The target is a hemerythrin-like domain-containing protein from Azospirillum, and the sequence used here may cover just one domain. The site is a helical surface that mixes hydrophobic side chains with polar and charged ones.

Target sequence: MASVTVSTTLYRDHHASVGQLVDRIESQLAAPSVASDPASLIATVRELFGIFAVHLSLEDSALYPRLLAHRDTRLRSTAARFQAEMGDLRGRFDLYRTRWPGPVAVAKDPAAFVRETRDVVAALKHRIGREDRELYDLIDRAGLASVA

Starting nanobody (VHH): QVQLQESGGGLVQAGGSLRLSCAASERTSLIKGMGWFRQGPGKEREFAAAINWKDGSTYYADSVKGRFTISRDNDKNTVYLQMNSLKPDDTAVYYCAASMLPLYEYPRQPQLYAYWGQGTQVTVSS

The two are predicted to dock like this:
Amino acid sequence: MASVTVSTTLYRDHHASVGQLVDRIESQLAAPSVASDPASLIATVRELFGIFAVHLSLEDSALYPRLLAHRDTRLRSTAARFQAEMGDLRGRFDLYRTRWPGPVAVAKDPAAFVRETRDVVAALKHRIGREDRELYDLIDRAGLASVA
Amino acid sequence: QVQLQESGGGLVQAGGSLRLSCAASERTSLIKGMGWFRQGPGKEREFAAAINWKDGSTYYADSVKGRFTISRDNDKNTVYLQMNSLKPDDTAVYYCAASMLPLYEYPRQPQLYAYWGQGTQVTVSS
């Protein structure tokens, strides 16, 4: 029986760290010279997806197993839905990373890199916002109900 | 890119002490924790110590607990490893590492650390 309290603090702090990199990428994308001088953007995107992979690995190994076994039915079903949606989104991120592995690939079509980067970063930003508002808020309420 | 520079390694007799430093530069506002790993002769790289930036929590491998102390300089993005009561088994290349994620439950996993120094040799003679 999953009576162990699940804390969102770690995962929300991960989202704050991801958010710092997203903010930096958004600033880089706004620069008029980004397509002609993409080196800083390439480096920052690599950092973003590096820490996001670590974050997802931790959610998969620690968070989701606890949520999917939780006694609260609403939490179980919400977690299952978010997990399934991430499967599709992960495929999209993997395709992007495969197409843009480094500067050589980017040099072949910098404008496409910039457009696709804007799109995938927006998708990532949208997802972590939904996690904060919908999944993590629900976890917090379930923890409060459990304690009370 | 975050740049890490280790210093303070060297040769010391068993029972002695050394203090390692690791200074982080460039994009240091992205650092959420720093740590030390080590690799002895013929061994796998192993976790030694780490410190979380936000709350100052510290983490130690069992093999060094009580003898090693990790600390940070709040103003310089520098981490220190004070190594006391050194043993020949502490002989290793010590690597500084920096994480862009907080070090809560999994500070021992090398995958958490995005940036690594070149390493500094510590040799403890009997």

Every structure here is predicted, and every outcome is computed from those structures rather than measured. Residues are numbered sequentially along each chain, not by an antibody scheme.

At the start, the binder's CDR1 loop lies against target Gln20, Leu21 and Glu47, and CDR2 reaches target Asp13. CDR3 spreads across the helices, meeting target Leu10, His14, Ile51, Val54 and Leu58, among others. Each candidate carries substitutions made in the working design, meaning the best nanobody so far.

The first candidate, L30G, removes a CDR1 side chain that rests on target Leu21. The modelled interface deteriorates, and Leu30 stays. The variant has no reliable pose, but glycine probably gives up hydrophobic contact and loosens the loop.

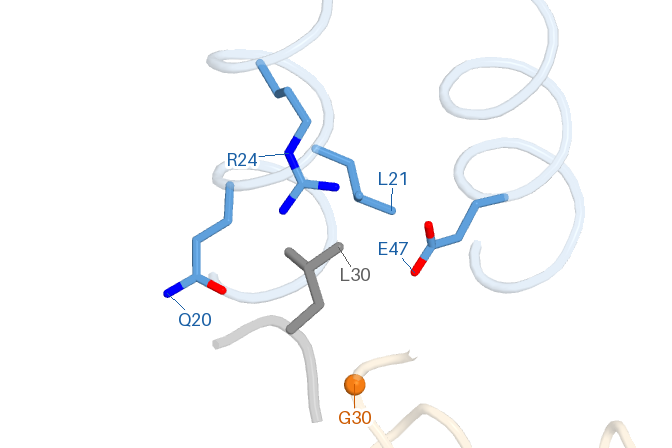
L30G near target Gln20, Leu21, Arg24 and Glu47, with the old side chain gray, the new one orange and target residues blue. Only one of the repeated predictions is pictured each time, with dashes for its possible hydrogen bonds; the discussion ignores those that don't recur across predictions.

S29D replaces a CDR1 serine that only grazes target Gln20 and Arg24. The modelled interface improves, making this the working design. Asp29 forms a salt bridge with Arg24 and hydrogen bonds to Gln20, including through backbone, while binder Leu30 gains contact with Arg24. A negative charge likely suits this spot because the target arginine also lies near another positive residue, binder Arg27.

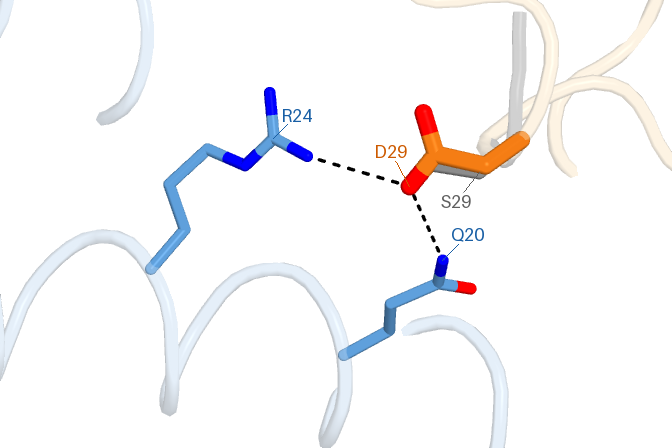
S29D beside target Gln20 and Arg24.

L30Y+M100R+P102H alters two loops. Binder Leu30 now lies against target Gln20, Leu21 and Arg24. In CDR3, Met100 contacts target Glu47 and Ile51 and has a backbone hydrogen bond to Ser17, while Pro102 brushes target Asp13, His14 and Ser17. The modelled interface deteriorates sharply, and the candidate is dropped. No dependable pose emerges. Bulkier or more polar side chains may fit poorly here, though no single substitution can be blamed.

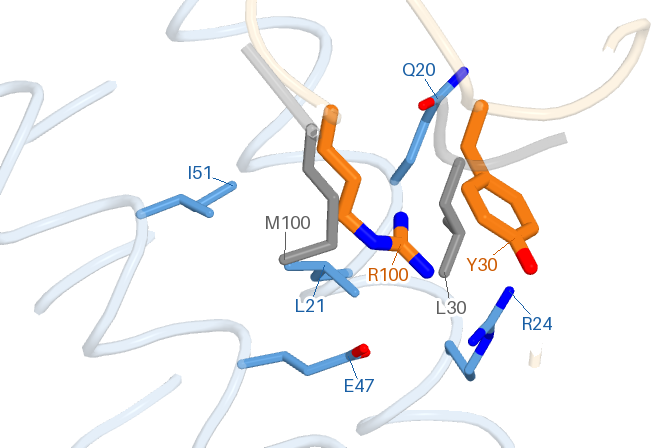
M100R and L30Y among target Gln20, Leu21, Arg24, Glu47 and Ile51.

R27Y+L101H changes the CDR1 arginine that pairs with target Glu47 and the CDR3 leucine nestled against target His14, Ile51 and Val54. A large deterioration of the modelled interface rules it out. The binder cannot be placed with confidence, plausibly because it loses a salt bridge while putting a polar ring into a largely hydrophobic patch.

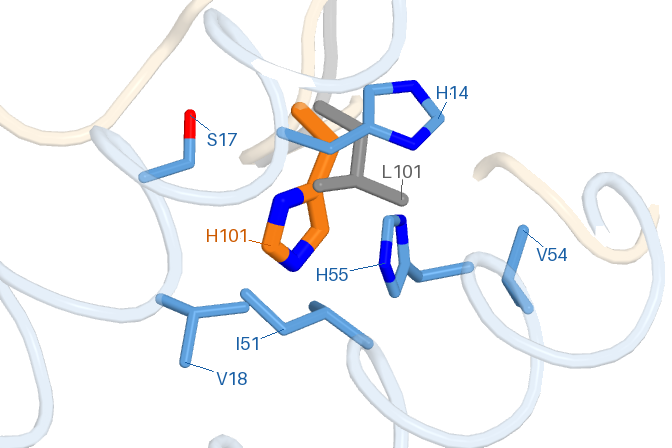
L101H laid onto the earlier pose, near target His14, Ile51, Val54 and His55.

In R27Q+K32Q+M100S, neutral polar residues replace Arg27, the partner of target Glu47; Lys32, which hydrogen bonds from CDR1 to target Gln20; and Met100, which covers target Glu47 and Ile51. The modelled interface deteriorates greatly, so the working design stands. There is no trustworthy pose to inspect, but lost charge pairing and lost hydrophobic bulk could both contribute.

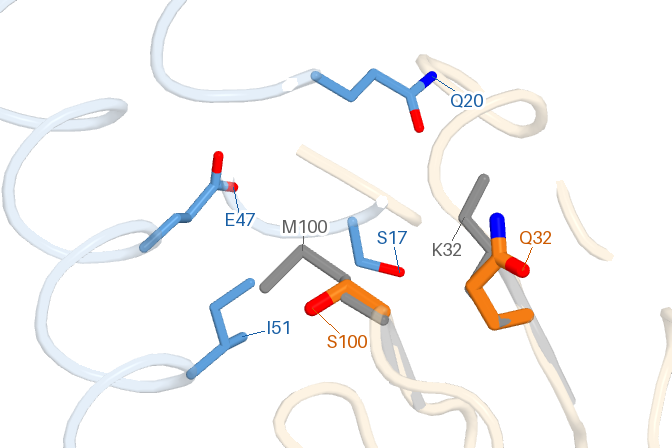
M100S and K32Q laid onto the earlier pose, with target Ser17, Gln20, Glu47 and Ile51.

L112V shortens a CDR3 residue that just reaches target Val54. The modelled interface deteriorates, and leucine is retained. Valine makes the same faint contact, so the contacts do not explain the loss.

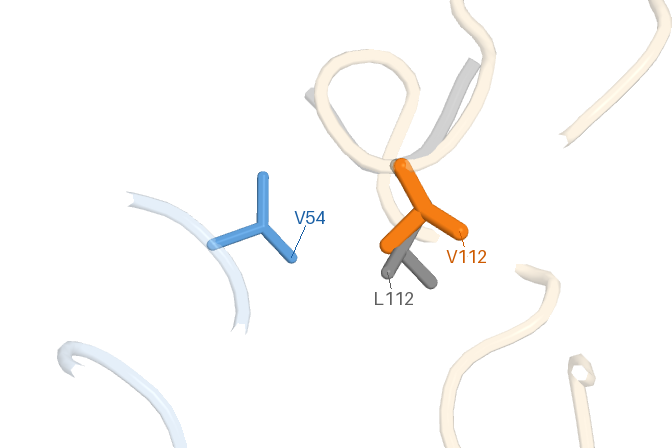
L112V next to target Val54.

L101Q+Q111E replaces the leucine seated on target His14, Ile51 and Val54, along with a CDR3 glutamine that skims Val54. The modelled interface deteriorates steeply, and neither substitution is kept. No reliable pose is found. Burying an amide in place of leucine may be costly, although the added charge at position 111 could also matter.

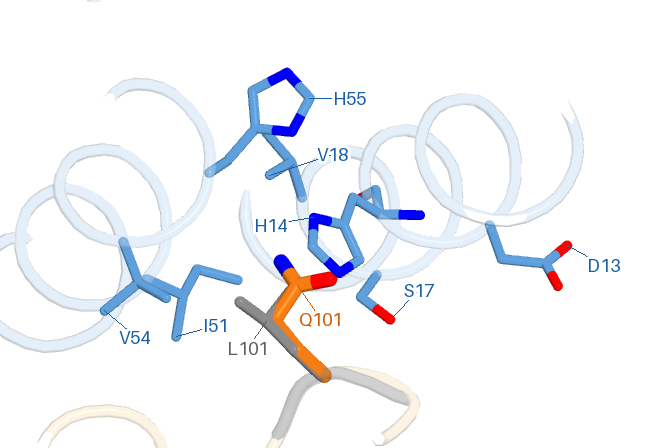
L101Q laid onto the earlier pose, among target His14, Ser17, Ile51 and Val54.

L101D+Y115N changes that same leucine and CDR3 Tyr115, which leans on target Glu47 and hydrogen bonds to it. The candidate is discarded after a severe deterioration of the modelled interface. Its pose is uncertain, but aspartate would probably pay heavily to shed water beside hydrophobic residues, and asparagine may be too short to reach Glu47.

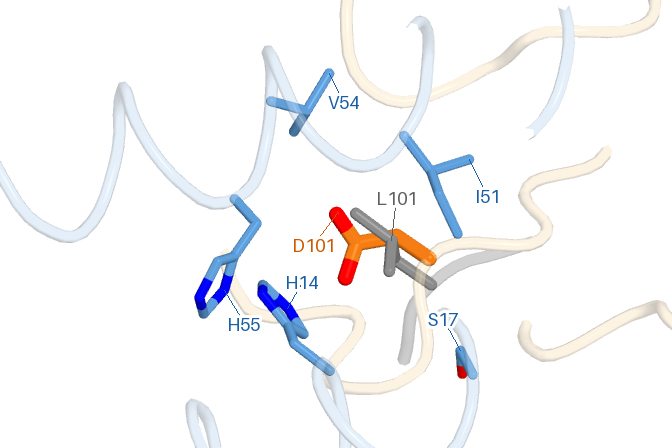
L101D laid onto the earlier pose, facing target His14, Ile51 and Val54.

M100L+Q111M exchanges the methionine over target Glu47 and Ile51 and the glutamine at the edge of target Val54. The modelled interface improves, and both substitutions join Asp29 in the working design. Leu100 keeps the packing, though not the backbone hydrogen bond to target Ser17, and Met111 settles against Val54. Binder Asp29 loses a hydrogen bond to target Gln20. Better hydrophobic fit may outweigh these losses, with either substitution or both responsible.

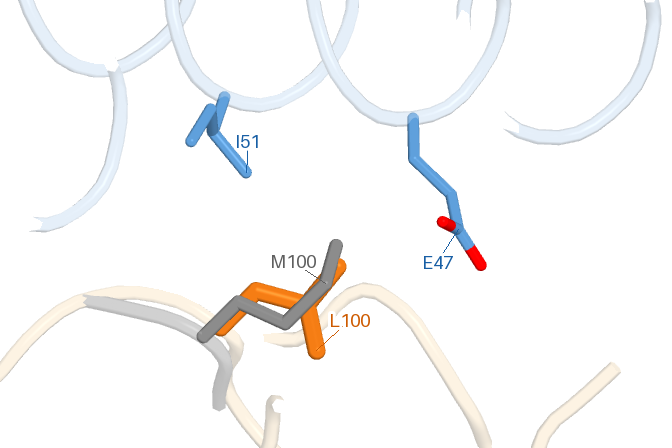
M100L against target Glu47 and Ile51.

Y104G+Q109L+L112I lies wholly in CDR3. Tyr104 rests on target Leu10 and Asp13 and hydrogen bonds to the latter, while Gln109 and Leu112 lightly touch target Leu58 and Val54, respectively. The modelled interface improves, so all three are carried forward. Gly104 only grazes Leu10, and Leu109 and Ile112 remain marginal contacts. The gains appear elsewhere: binder Pro102 now presses on Asp13 and makes a backbone hydrogen bond to target His14, and binder Asp29 regains its bond to target Gln20. Removing the large ring may let the loop settle closer, but that substitution is not tested alone.

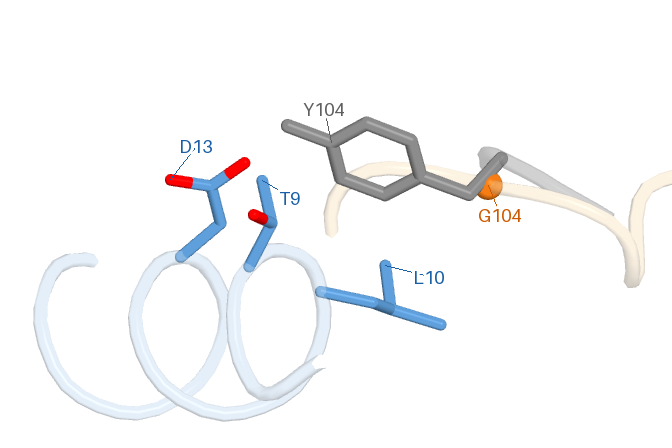
Y104G near target Thr9, Leu10 and Asp13.

W53M+M111S replaces a CDR2 tryptophan with no consistent target contact and Met111, which by now only brushes target Val54 and Ser57. The modelled interface is essentially unchanged, and the working design stays. Ser111 still skims Val54, and binder Pro102 adds packing against target His14. Neither large side chain seems essential at this stage.

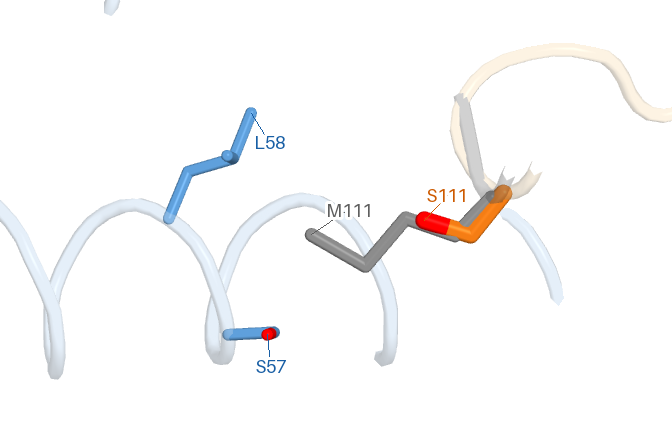
M111S near target Ser57 and Leu58.

T28N+M34S+Y106F alters two CDR1 residues that make no lasting contact with the target, plus CDR3 Tyr106, which lies on target Leu10 and Leu58. The modelled interface holds about level, and the candidate is not adopted. Phe106 keeps that packing and also reaches target Ala62. However, binder Arg27 and Asp29 lose hydrogen bonds to target Thr44 and Gln20, respectively, and binder Lys54 loses its salt bridge with target Asp13. These shifts may offset one another or simply matter little.

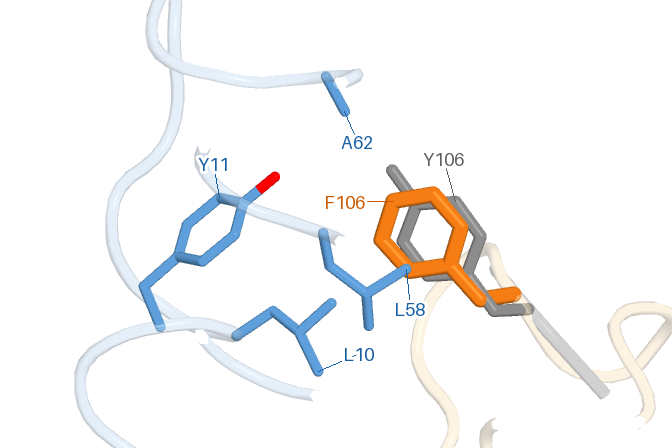
Y106F with target Leu10, Tyr11, Leu58 and Ala62.

Y106F alone removes just the hydroxyl from the ring on target Leu10 and Leu58. The modelled interface shows no real change, so tyrosine remains. Phenylalanine again reaches target Ala62, this time without losses elsewhere, suggesting that neither the hydroxyl nor the added contact counts for much.

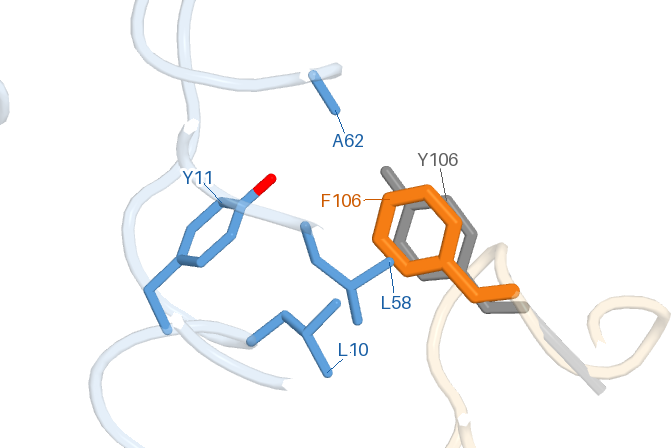
Y106F among target Leu10, Tyr11, Leu58 and Ala62.

L30P+P102K replaces the leucine against target Gln20, Leu21 and Arg24 and the proline now engaging target Asp13 and His14. The modelled interface deteriorates drastically, and both original residues stay. No convincing pose results. Because proline restricts the backbone, adding it to one loop and removing it from another could reshape both.

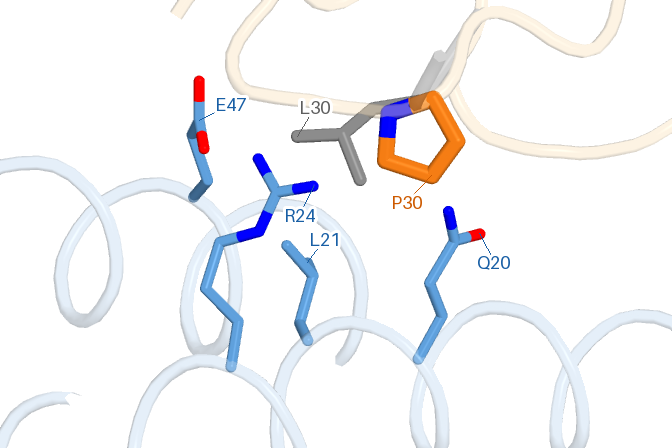
L30P laid onto the earlier pose, beside target Gln20, Leu21 and Arg24.

D29Q+L101T changes the aspartate bonded to target Gln20 and Arg24 and the leucine on target His14, Ile51 and Val54. The modelled interface deteriorates by a wide margin, and the pair is rejected. The pose is unreliable, but glutamine cannot form the salt bridge, and the smaller, more polar threonine probably fills leucine's place poorly.

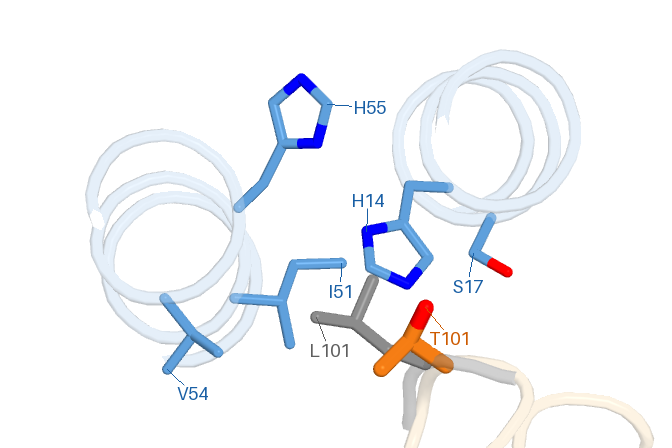
L101T laid onto the earlier pose, near target His14, Ile51 and Val54.

K32R keeps the positive charge of the lysine that hydrogen bonds to target Gln20. The modelled interface deteriorates, leaving Lys32 in place. Arg32 still bonds to Gln20, and binder Pro102 gains packing on target His14, but binder Asp29 and Leu30 lose their contacts with Gln20. The broader arginine tip may disturb neighbors that share this partner.

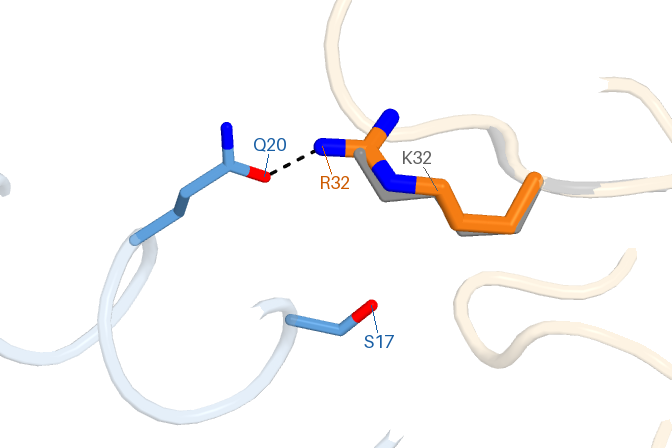
K32R beside target Ser17 and Gln20.

T28N+N52E+Y106F changes the ring on target Leu10 and Leu58 together with CDR1 Thr28 and CDR2 Asn52, neither of which steadily touches the target. The modelled interface stays much the same, and nothing is carried forward. Phe106 reaches target Ala62 and binder Pro102 packs against target His14, while binder Arg27, Asp29 and Lys54 lose the same polar contacts as in T28N+M34S+Y106F. The shared T28N might underlie those losses, though it is never isolated.

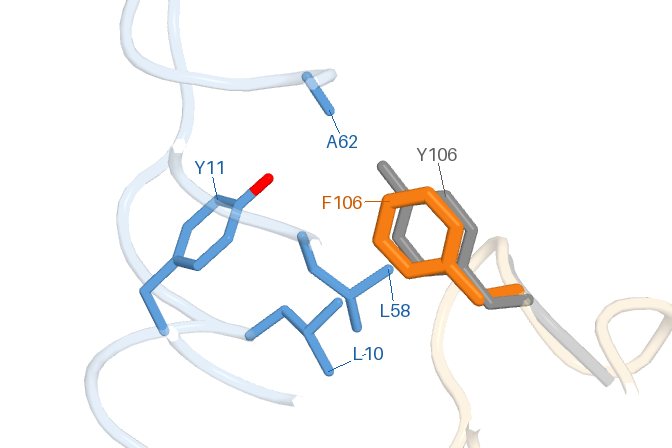
Y106F facing target Leu10, Tyr11, Leu58 and Ala62.

The best design overall is S29D+M100L+Y104G+Q109L+Q111M+L112I. Its modelled interface is confidently predicted and greatly improved over the start.

Final sequence: QVQLQESGGGLVQAGGSLRLSCAASERTDLIKGMGWFRQGPGKEREFAAAINWKDGSTYYADSVKGRFTISRDNDKNTVYLQMNSLKPDDTAVYYCAASLLPLGEYPRLPMIYAYWGQGTQVTVSS

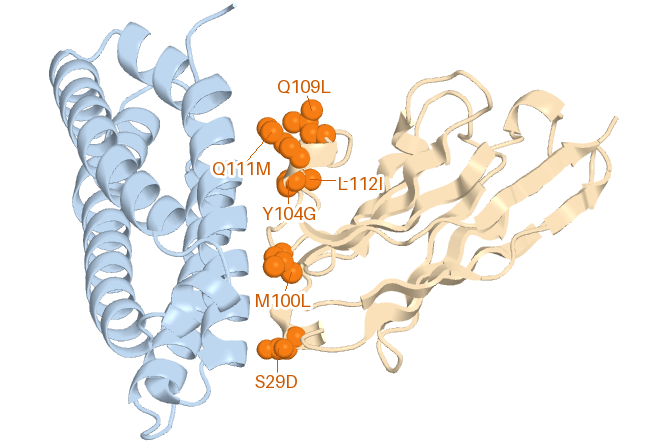
The final complex, with the target pale blue, the binder pale orange and side chains that differ from the start as orange spheres.

Against this target, the predictions favor a hydrophobic center in CDR3, with Leu100 on target Glu47 and Ile51 and Leu101 on target His14, Ile51 and Val54. In CDR1 they favor Leu30 over target Leu21, an acidic residue at position 29 facing target Arg24, and lysine rather than arginine at position 32 beside target Gln20. The best model also keeps binder Arg27 and Tyr115 on target Glu47, and binder Lys54 and Pro102 on target Asp13. Either tyrosine or phenylalanine serves at position 106, and Gly104 is favored in combination with Leu109 and Ile112.

The predictions disfavor glycine at position 30 and valine at position 112. They also go against every candidate that puts a polar or charged residue at position 100 or 101, replaces Arg27 or Pro102, or brings tyrosine or proline to position 30, although those warnings all rest on combined substitutions.